# Binder design review: a Marinobacter BON domain-containing protein

This site on a BON domain-containing protein from Marinobacter asks a binder to cover greasy helical surfaces while accommodating the charged side chains beside them. Burying hydrocarbon is generally favorable, but burying a charge without a partner is costly.

Target sequence: MNADSRYLVLWLMLTSGCAGFDGSVMARQDTAEAVRLKAVLLETEDLAGSAINITIDESEILLEGFVETATQRQRAEELVRENSSVDDVSNRIVVK

Starting minibinder, 88 residues: SAEAELMREMERTGKLMFKNAERKHPDLMESFKRQVQAAESEGELEAIEEEFMRAMHARGDALNLEDPVDRGTLEFAFDAMLEKYKYQ

Co-folded model of the target and the binder:
Amino acid sequence: MNADSRYLVLWLMLTSGCAGFDGSVMARQDTAEAVRLKAVLLETEDLAGSAINITIDESEILLEGFVETATQRQRAEELVRENSSVDDVSNRIVVK
Amino acid sequence: SAEAELMREMERTGKLMFKNAERKHPDLMESFKRQVQAAESEGELEAIEEEFMRAMHARGDALNLEDPVDRGTLEFAFDAMLEKYKYQ
């Protein structure tokens, strides 16, 4: 598998705005921050594998998805607040 | 740059997704291990990768397979699997 060729194509797509990626620098920075925060949640043992989606729009963070317990829902919000400078977090995670 | 930072975060997240999938879905990941180890062509690996992406999406890893960021993140996860199970 030629992984370098795939990453080069992905890089070109991101820089050209193809496939629905927003060409705005601010939107790309928000997307990168959302991906970083998702990694923080994935590194947390009791949240690993939870279906949590993070959306950032300038100064607001939206948490959506499903967890198994209320403790997990609260933990996800705590981690996001601790690892981001954004104060406005809406927690819409559903406990299954 | 913002693009380079996004790529780095996608790669980091993809590697974590693979590690978490091994822990959360061990039988499924054993099946993919056998498939990638048996594969003899790029075409076979591409087919296995597509199946891997659908399996991750179906099991609630919160990904939109039409979104190039999510798809690229799963490509990094699959590459981590290949590195561990097929290449050294």
């Amino acid at each position: 598998m030629n992984a370098d060729s795939r990453y080069l194509v992905l890089w070109l797509m991101l820089t050209s705005g193809c496939a629905g990626f927003d060409g705005s620098v601010m939107a790309r920075q928000d997307t990168a921050e959302a991906v970083r925060l998702k990694a923080v949640l994935l590194e947390t043992e009791d949240l690993a594998g939870s279906a949590i989606n993070i959306t950032i729009d300038e100064s607001e963070i939206l948490l959506e998805g499903f967890v198994e317990t209320a403790t997990q829902r609260q933990r996800a919000e705590e981690l996001v607040r601790e690892n981001s400078s954004v104060d406005d977090v809406s927690n819409r995670i559903v406990v299954k | 740059s913002a693009e380079a930072e996004l790529m780095r975060e996608m790669e980091r997240t993809g590697k974590l997704m693979f590690k978490n999938a091994e822990r959360k879905h061990p039988d499924l990941m054993e099946s993919f291990k056998r498939q990638v180890q048996a594969a003899e062509s790029e075409g076979e690996l591409e087919a296995i990768e597509e199946e891997f992406m659908r399996a991750m999406h179906a099991r609630g890893d919160a990904l939109n397979l039409e979104d190039p960021v999510d798809r690229g993140t799963l490509e990094f996860a699959f590459d981590a699997m290949l590195e561990k199970y097929k290449y050294q």

Structures and binding changes alike come from computer prediction, not from measurement.

At the start, binder helix 1 lies across target L10, W11, L14, V35 and L42, with salt bridges to target R28, E43 and E45. Binder helices 3 and 4 meet target R6, and the loop between them passes target K38. Each round swaps binder residues in the incumbent, the best design so far.

Round 1. The swap is E3->Q in helix 1, where the glutamate rests against target W11 and T15 and forms a salt bridge with target R28. Under this swap, predicted affinity does not appreciably move, and the starting design stays. Q3 lies against target M13 and L14 instead, suggesting that the salt bridge is replaceable.

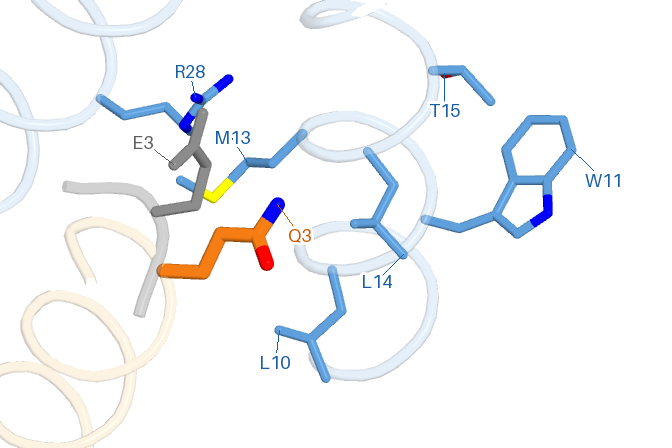
E3->Q near target W11, M13, L14 and R28, with the old side chain gray, the new one orange and target residues blue. Throughout, dashed lines are the polar contacts of just the one model drawn; the text follows the consensus of the predictions, so the two can differ.

Round 2. F76->I replaces a helix 4 ring that leans on target Y7. According to the structural model, the swap leaves binding essentially unaffected, and it is not kept. Isoleucine reaches the same tyrosine, so nonpolar contact without a ring appears sufficient.

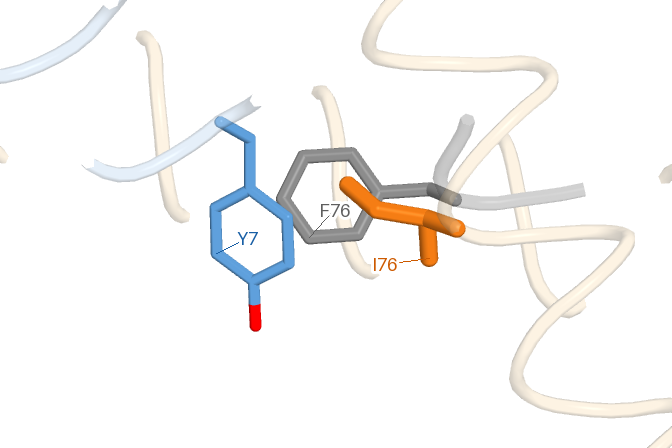
F76->I beside target Y7.

Round 3. E3->W, T13->H and D79->R come together. Binder E3 pairs with target R28, binder T13 hydrogen-bonds to the backbone of target V35, and binder D79, in helix 4, holds target R6 and Y7. Under these swaps, modelled binding is about the same, and none is retained. W3 covers the glutamate's old patch, H13 touches target V35, K38 and A39, and R79 pairs with target D4. Binder E42 picks up target R6, which may offset the loss of the aspartate.

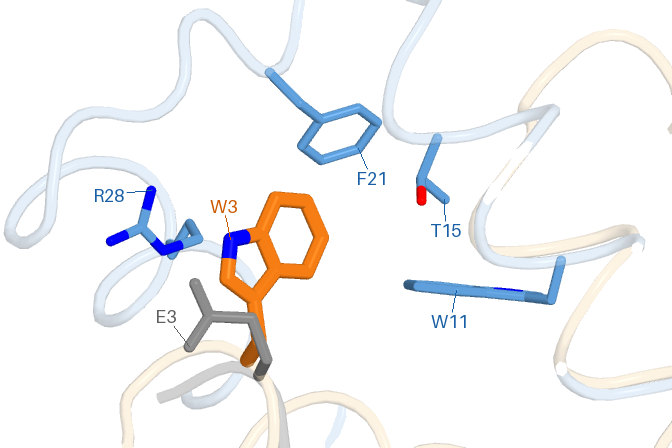
E3->W among target W11, T15, F21 and R28.

Round 4. E75->M changes a helix 4 glutamate that lies against target R6 without forming a salt bridge. The model suggests that this leaves affinity higher than before, and the variant becomes the incumbent. M75 touches both target R6 and Y7, while binder L63 gains contact with target N53. A flexible nonpolar chain probably suits the arginine's stem and the tyrosine ring better than an unpaired acid does.

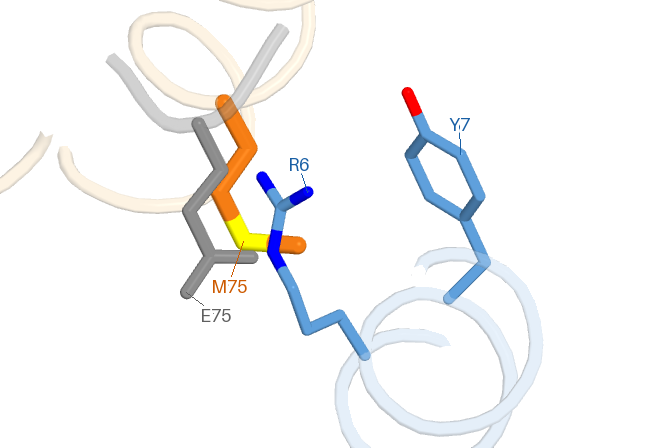
E75->M beside target R6 and Y7.

Round 5. The swaps are E3->W, E42->R and G72->L. Binder E3 pairs with target R28, binder E42 in helix 3 hydrogen-bonds to the backbone of target M1, and binder G72 in helix 4 grazes target L10. This binder is predicted to engage the target less tightly than the incumbent does, and is dropped. R42 finds no lasting partner. W3 and L72 both reach target L14, which binder L6 and M7 lose, so added bulk may displace existing packing, though no single swap can be blamed.

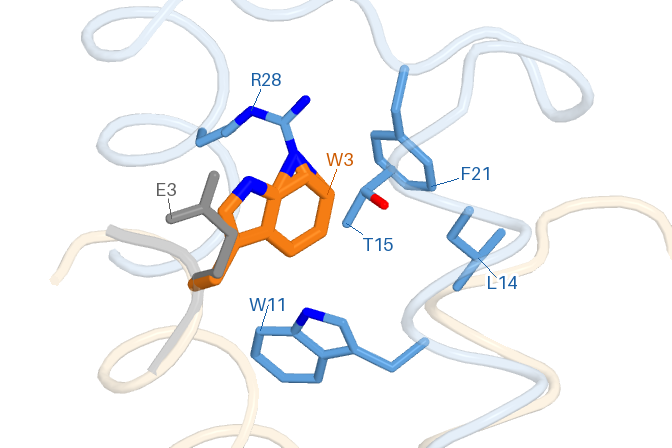
E3->W with target W11, L14, T15 and R28.

Round 6. V69->T puts a hydroxyl in place of a methyl where helix 4 meets target T31. The variant's computed binding is weaker than that of the incumbent, which stays. T69 still touches target T31, but binder L63 loses target N53. Added polarity may be unwelcome here, although the local contacts show no clear cause.

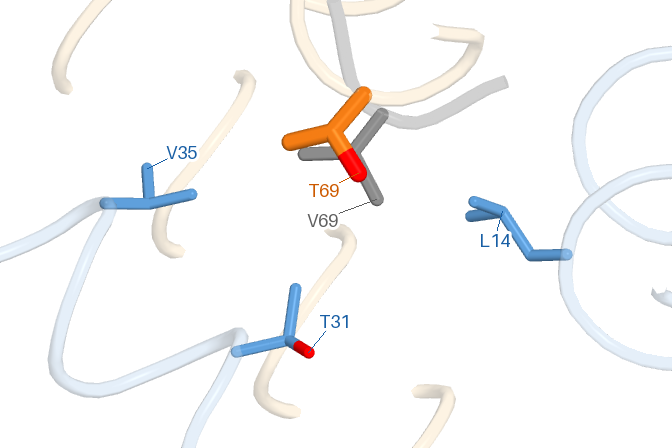
V69->T near target L14, T31 and V35.

Round 7. E9->D in helix 1 accompanies E46->V and E49->W in helix 3. The old glutamates respectively touch target V35 and R36, hydrogen-bond to the backbone of target M1, and pair with target R6. Under these swaps, predicted affinity moves downward, and they are discarded. D9 keeps only target V35, V46 meets target L12, and W49 reaches target M13 and S16. The whole binder shifts, taking its E3 off target W11, T15 and R28. Losing the helix 3 polar anchors may contribute, but the effects cannot be separated.

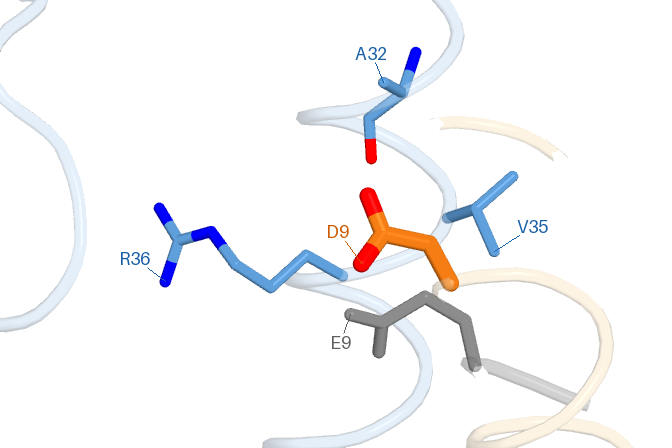
E9->D facing target A32, V35 and R36.

Round 8. E3->Q, L63->K and V69->T are combined. Beforehand, binder E3 pairs with target R28, the binder's loop residue L63 rests on target N53, and binder V69 touches target T31. According to the structural model, the combination greatly increases binding, and all three swaps enter the incumbent. K63 forms a salt bridge with E64 on a target strand, Q3 hydrogen-bonds to target R28 and the backbone of target W11, and T69 stays on target T31. The new charge pair is the likeliest cause, since E3->Q alone is neutral and V69->T alone is unfavorable.

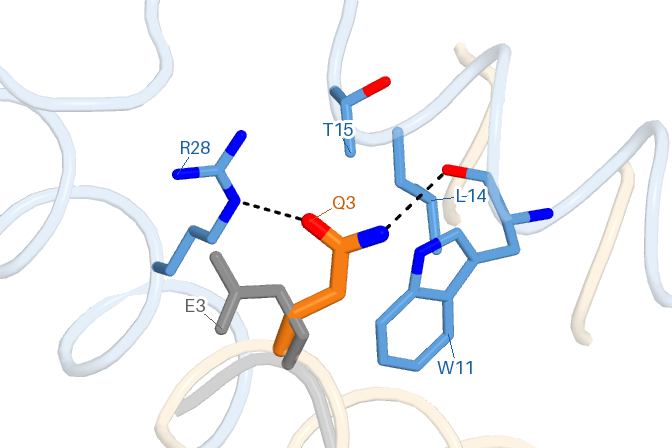
E3->Q among target W11, L14, T15 and R28.

Round 9. Q3->E restores the acid where glutamine hydrogen-bonds to target W11 and R28. Under this reversal, expected binding is essentially unaffected, so Q3 stays. E3 regains its salt bridge with target R28, apparently an even trade. This variant differs from that of round 6 only by L63->K, which supports crediting the lysine for the gain in round 8.

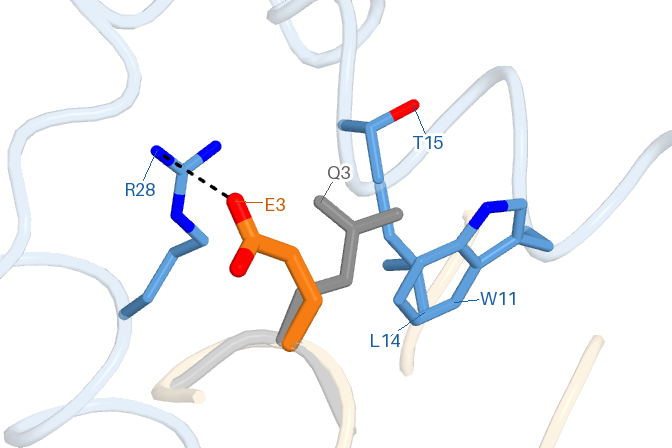
Q3->E among target W11, L14, T15 and R28.

Round 10. Q3->W puts a large ring in place of the same amide and its hydrogen bonds to target W11 and R28. The model suggests that this leaves affinity lower than before, and Q3 remains. W3 lies across target W11, L14, T15 and R28 without those bonds, and binder M7 loses target L14. Crowding is a plausible cost: W3 also reaches that leucine in round 5, but not in the neutral combination of round 3.

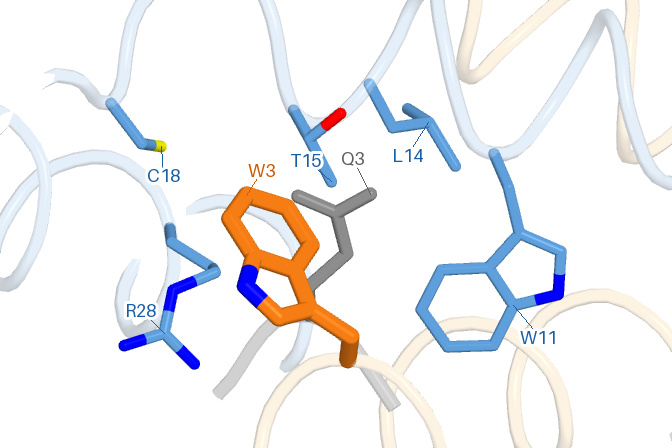
Q3->W near target W11, L14, T15, C18 and R28.

Round 11. N20->W and R23->L in helix 1 join D61->Q in the loop. Binder N20 touches target L42, binder R23 skims target L42, E45 and A48, and the backbone of binder D61 hydrogen-bonds to target K38. This binder is expected to engage the target about as tightly as the incumbent does, and is not adopted. W20 stays on target L42 and L23 has no stable partner. Q61 bonds to target K38 and the backbone of target S50, but binder K24 loses its own bond to that serine, so gains and losses may cancel.

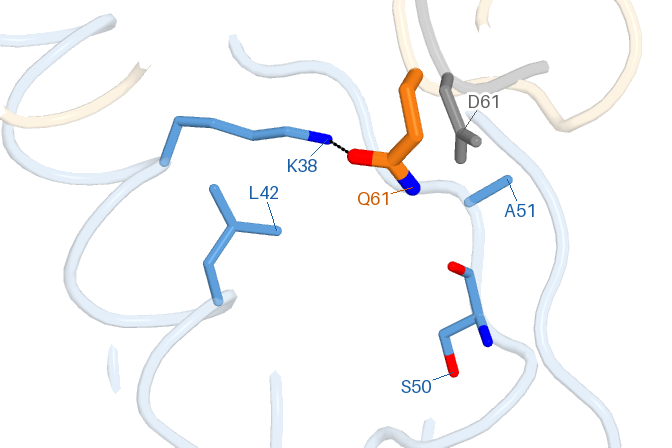
D61->Q near target K38, L42, S50 and A51.

Round 12. D61->L alone removes the charge from the loop residue whose backbone bonds to target K38. The variant's computed binding is on par with that of the incumbent, which stands. L61 keeps the same hydrogen bond, and a main-chain contact would explain why the side chain matters little.

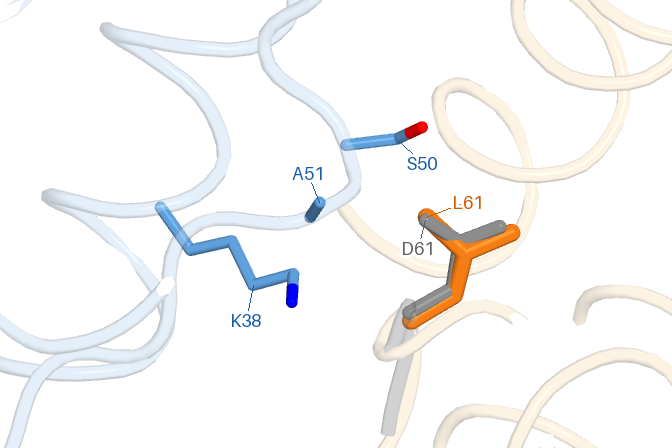
D61->L beside target K38, S50 and A51.

Round 13. The swaps are R23->K, D61->Y and F76->L. The old residues respectively brush the area around target E45, bond through the backbone to target K38, and lean on target Y7. Under these swaps, predicted affinity hardly moves, and none is carried forward. K23 pairs with target E45, Y61 covers target L42 and S50, and L76 turns to target L10. Binder M10 loses target L10 and binder K24 loses target G49 and S50, so contact seems to be redistributed with no net benefit.

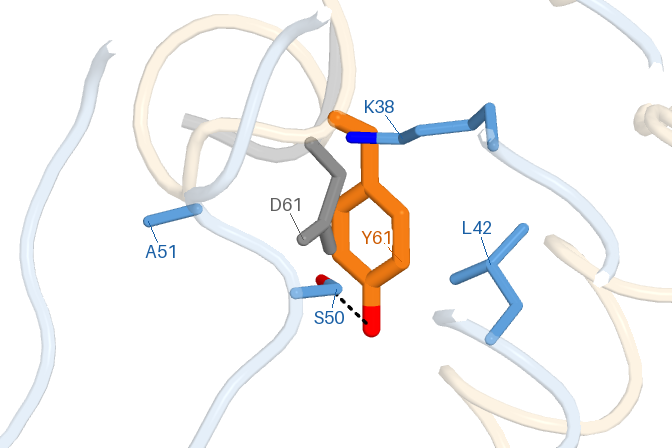
D61->Y with target K38, L42, S50 and A51.

Round 14. S1->W at the binder's amino terminus comes with P68->F and D79->W in helix 4. Binder S1 only just reaches target W11, binder P68 sits against target M13, and binder D79 holds target R6 and Y7. According to the structural model, the set sharply decreases binding, and it is rejected. Neither W1 nor F68 settles on the target, W79 touches target M1 instead, and binder Q3 loses its hydrogen bonds. The rings appear to give up fitted contacts for little return, though each swap's share is unknown.

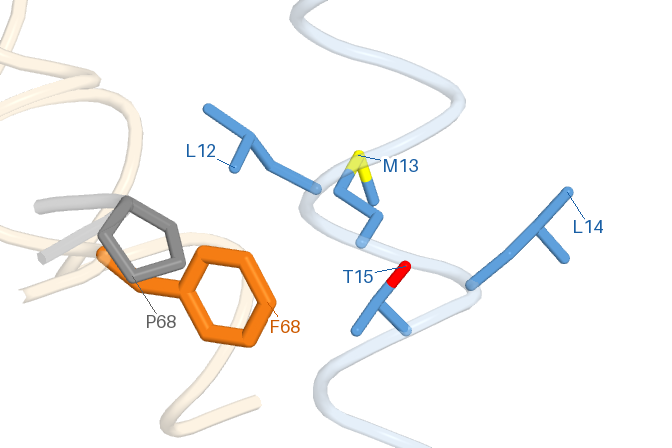
P68->F near target L12, M13, L14 and T15.

Round 15. E9->V shortens a helix 1 side chain that runs along target A32, V35 and R36. Under this swap, modelled binding is practically unchanged, and E9 stays. Valine keeps target A32 and V35, suggesting that this position contributes through its carbon atoms more than its charge.

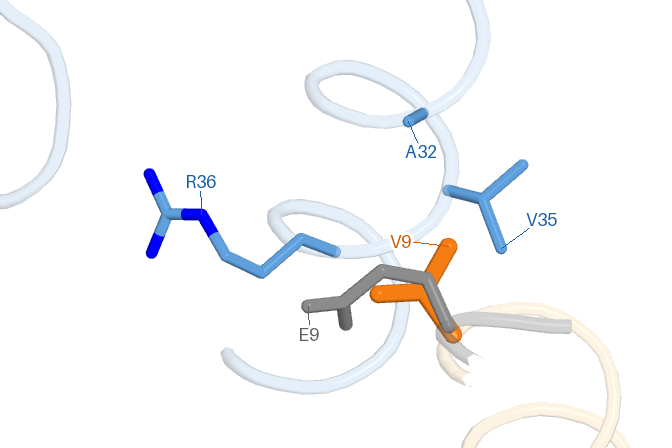
E9->V facing target A32, V35 and R36.

Round 16. K24->F changes a residue late in helix 1 that touches target G49 and hydrogen-bonds to the backbone of target S50. The model suggests that this leaves affinity higher than before, and the variant becomes the incumbent. F24 lies over target A48 and G49, whose minimal side chains probably leave room for a flat ring. Binder N20 gains hydrogen bonds to the backbone of target L42 and A48, and binder K63 gains one to target T55, which may also help.

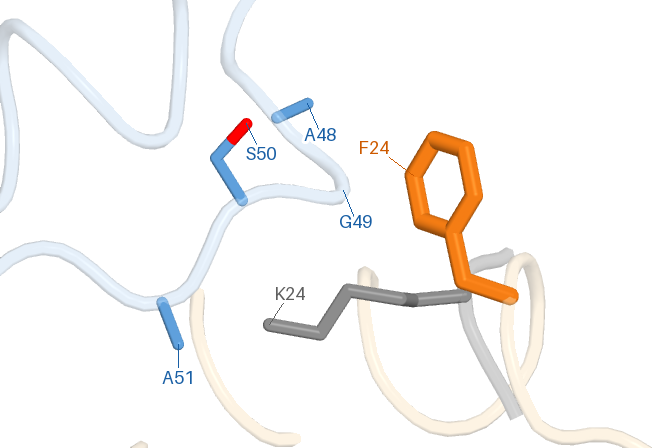
K24->F beside target A48, G49, S50 and A51.

Round 17. A2->F, F24->Y and M75->E are combined. Binder A2 makes glancing contact with target V25, R28 and Q29, binder F24 covers target A48 and G49, and binder M75 spans target R6 and Y7. This binder is predicted to engage the target less tightly than the incumbent does, and is set aside. F2 rests on target R28 and Q29, Y24 keeps the loop contacts, and E75 loses its hold on the target. Removing the methionine is a likely cost given round 4, although the other swaps may contribute.

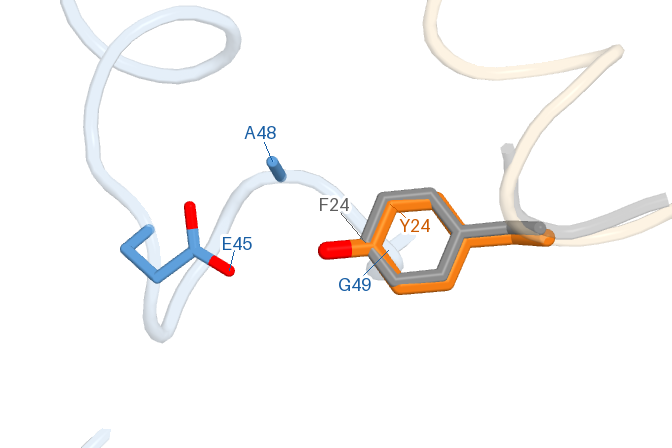
F24->Y near target E45, A48 and G49.

The best design overall comes from round 16. It carries E3->Q, K24->F, L63->K, V69->T and E75->M, has a confidently modelled interface, and is predicted to bind far better than the start.

Final sequence: SAQAELMREMERTGKLMFKNAERFHPDLMESFKRQVQAAESEGELEAIEEEFMRAMHARGDAKNLEDPTDRGTLMFAFDAMLEKYKYQ

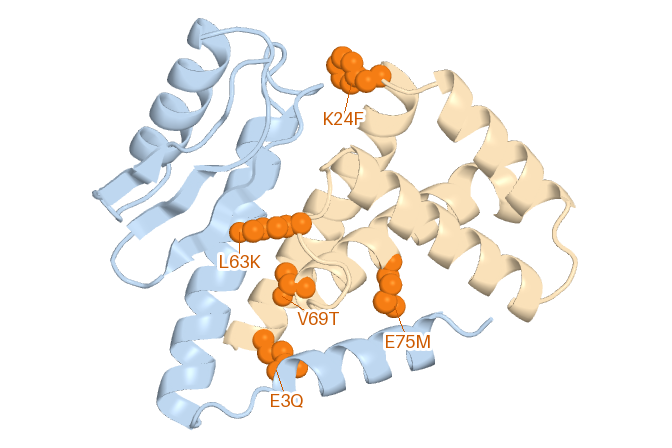
The whole final complex, with the target pale blue, the binder pale orange and side chains that differ from the start as orange spheres.

The predictions favor a binder with a nonpolar middle and matched polar edges. Binder L6, M7, M10 and L16 cover the target's helices, while binder R12 and R23 pair with target E43 and E45, and binder E49 and D79 pair with target R6. The best-supported additions are a lysine at binder position 63 facing target E64, a flexible nonpolar chain at 75 against target R6 and Y7, and an aromatic ring at 24 over target A48 and G49.

Other binder positions allow some freedom in the model: 3 takes glutamine or glutamate, 9 accepts valine, 76 accepts an aliphatic side chain, and 61 tolerates varied replacements. T69 is carried along with a favorable combination, but valine is preferred in the only direct comparison.

The predictions argue against tryptophan at binder position 3 and an acid at 75. With less certainty, because those swaps come in groups, they also disfavor crowding target L14 and putting large rings at binder positions 49, 68 and 79.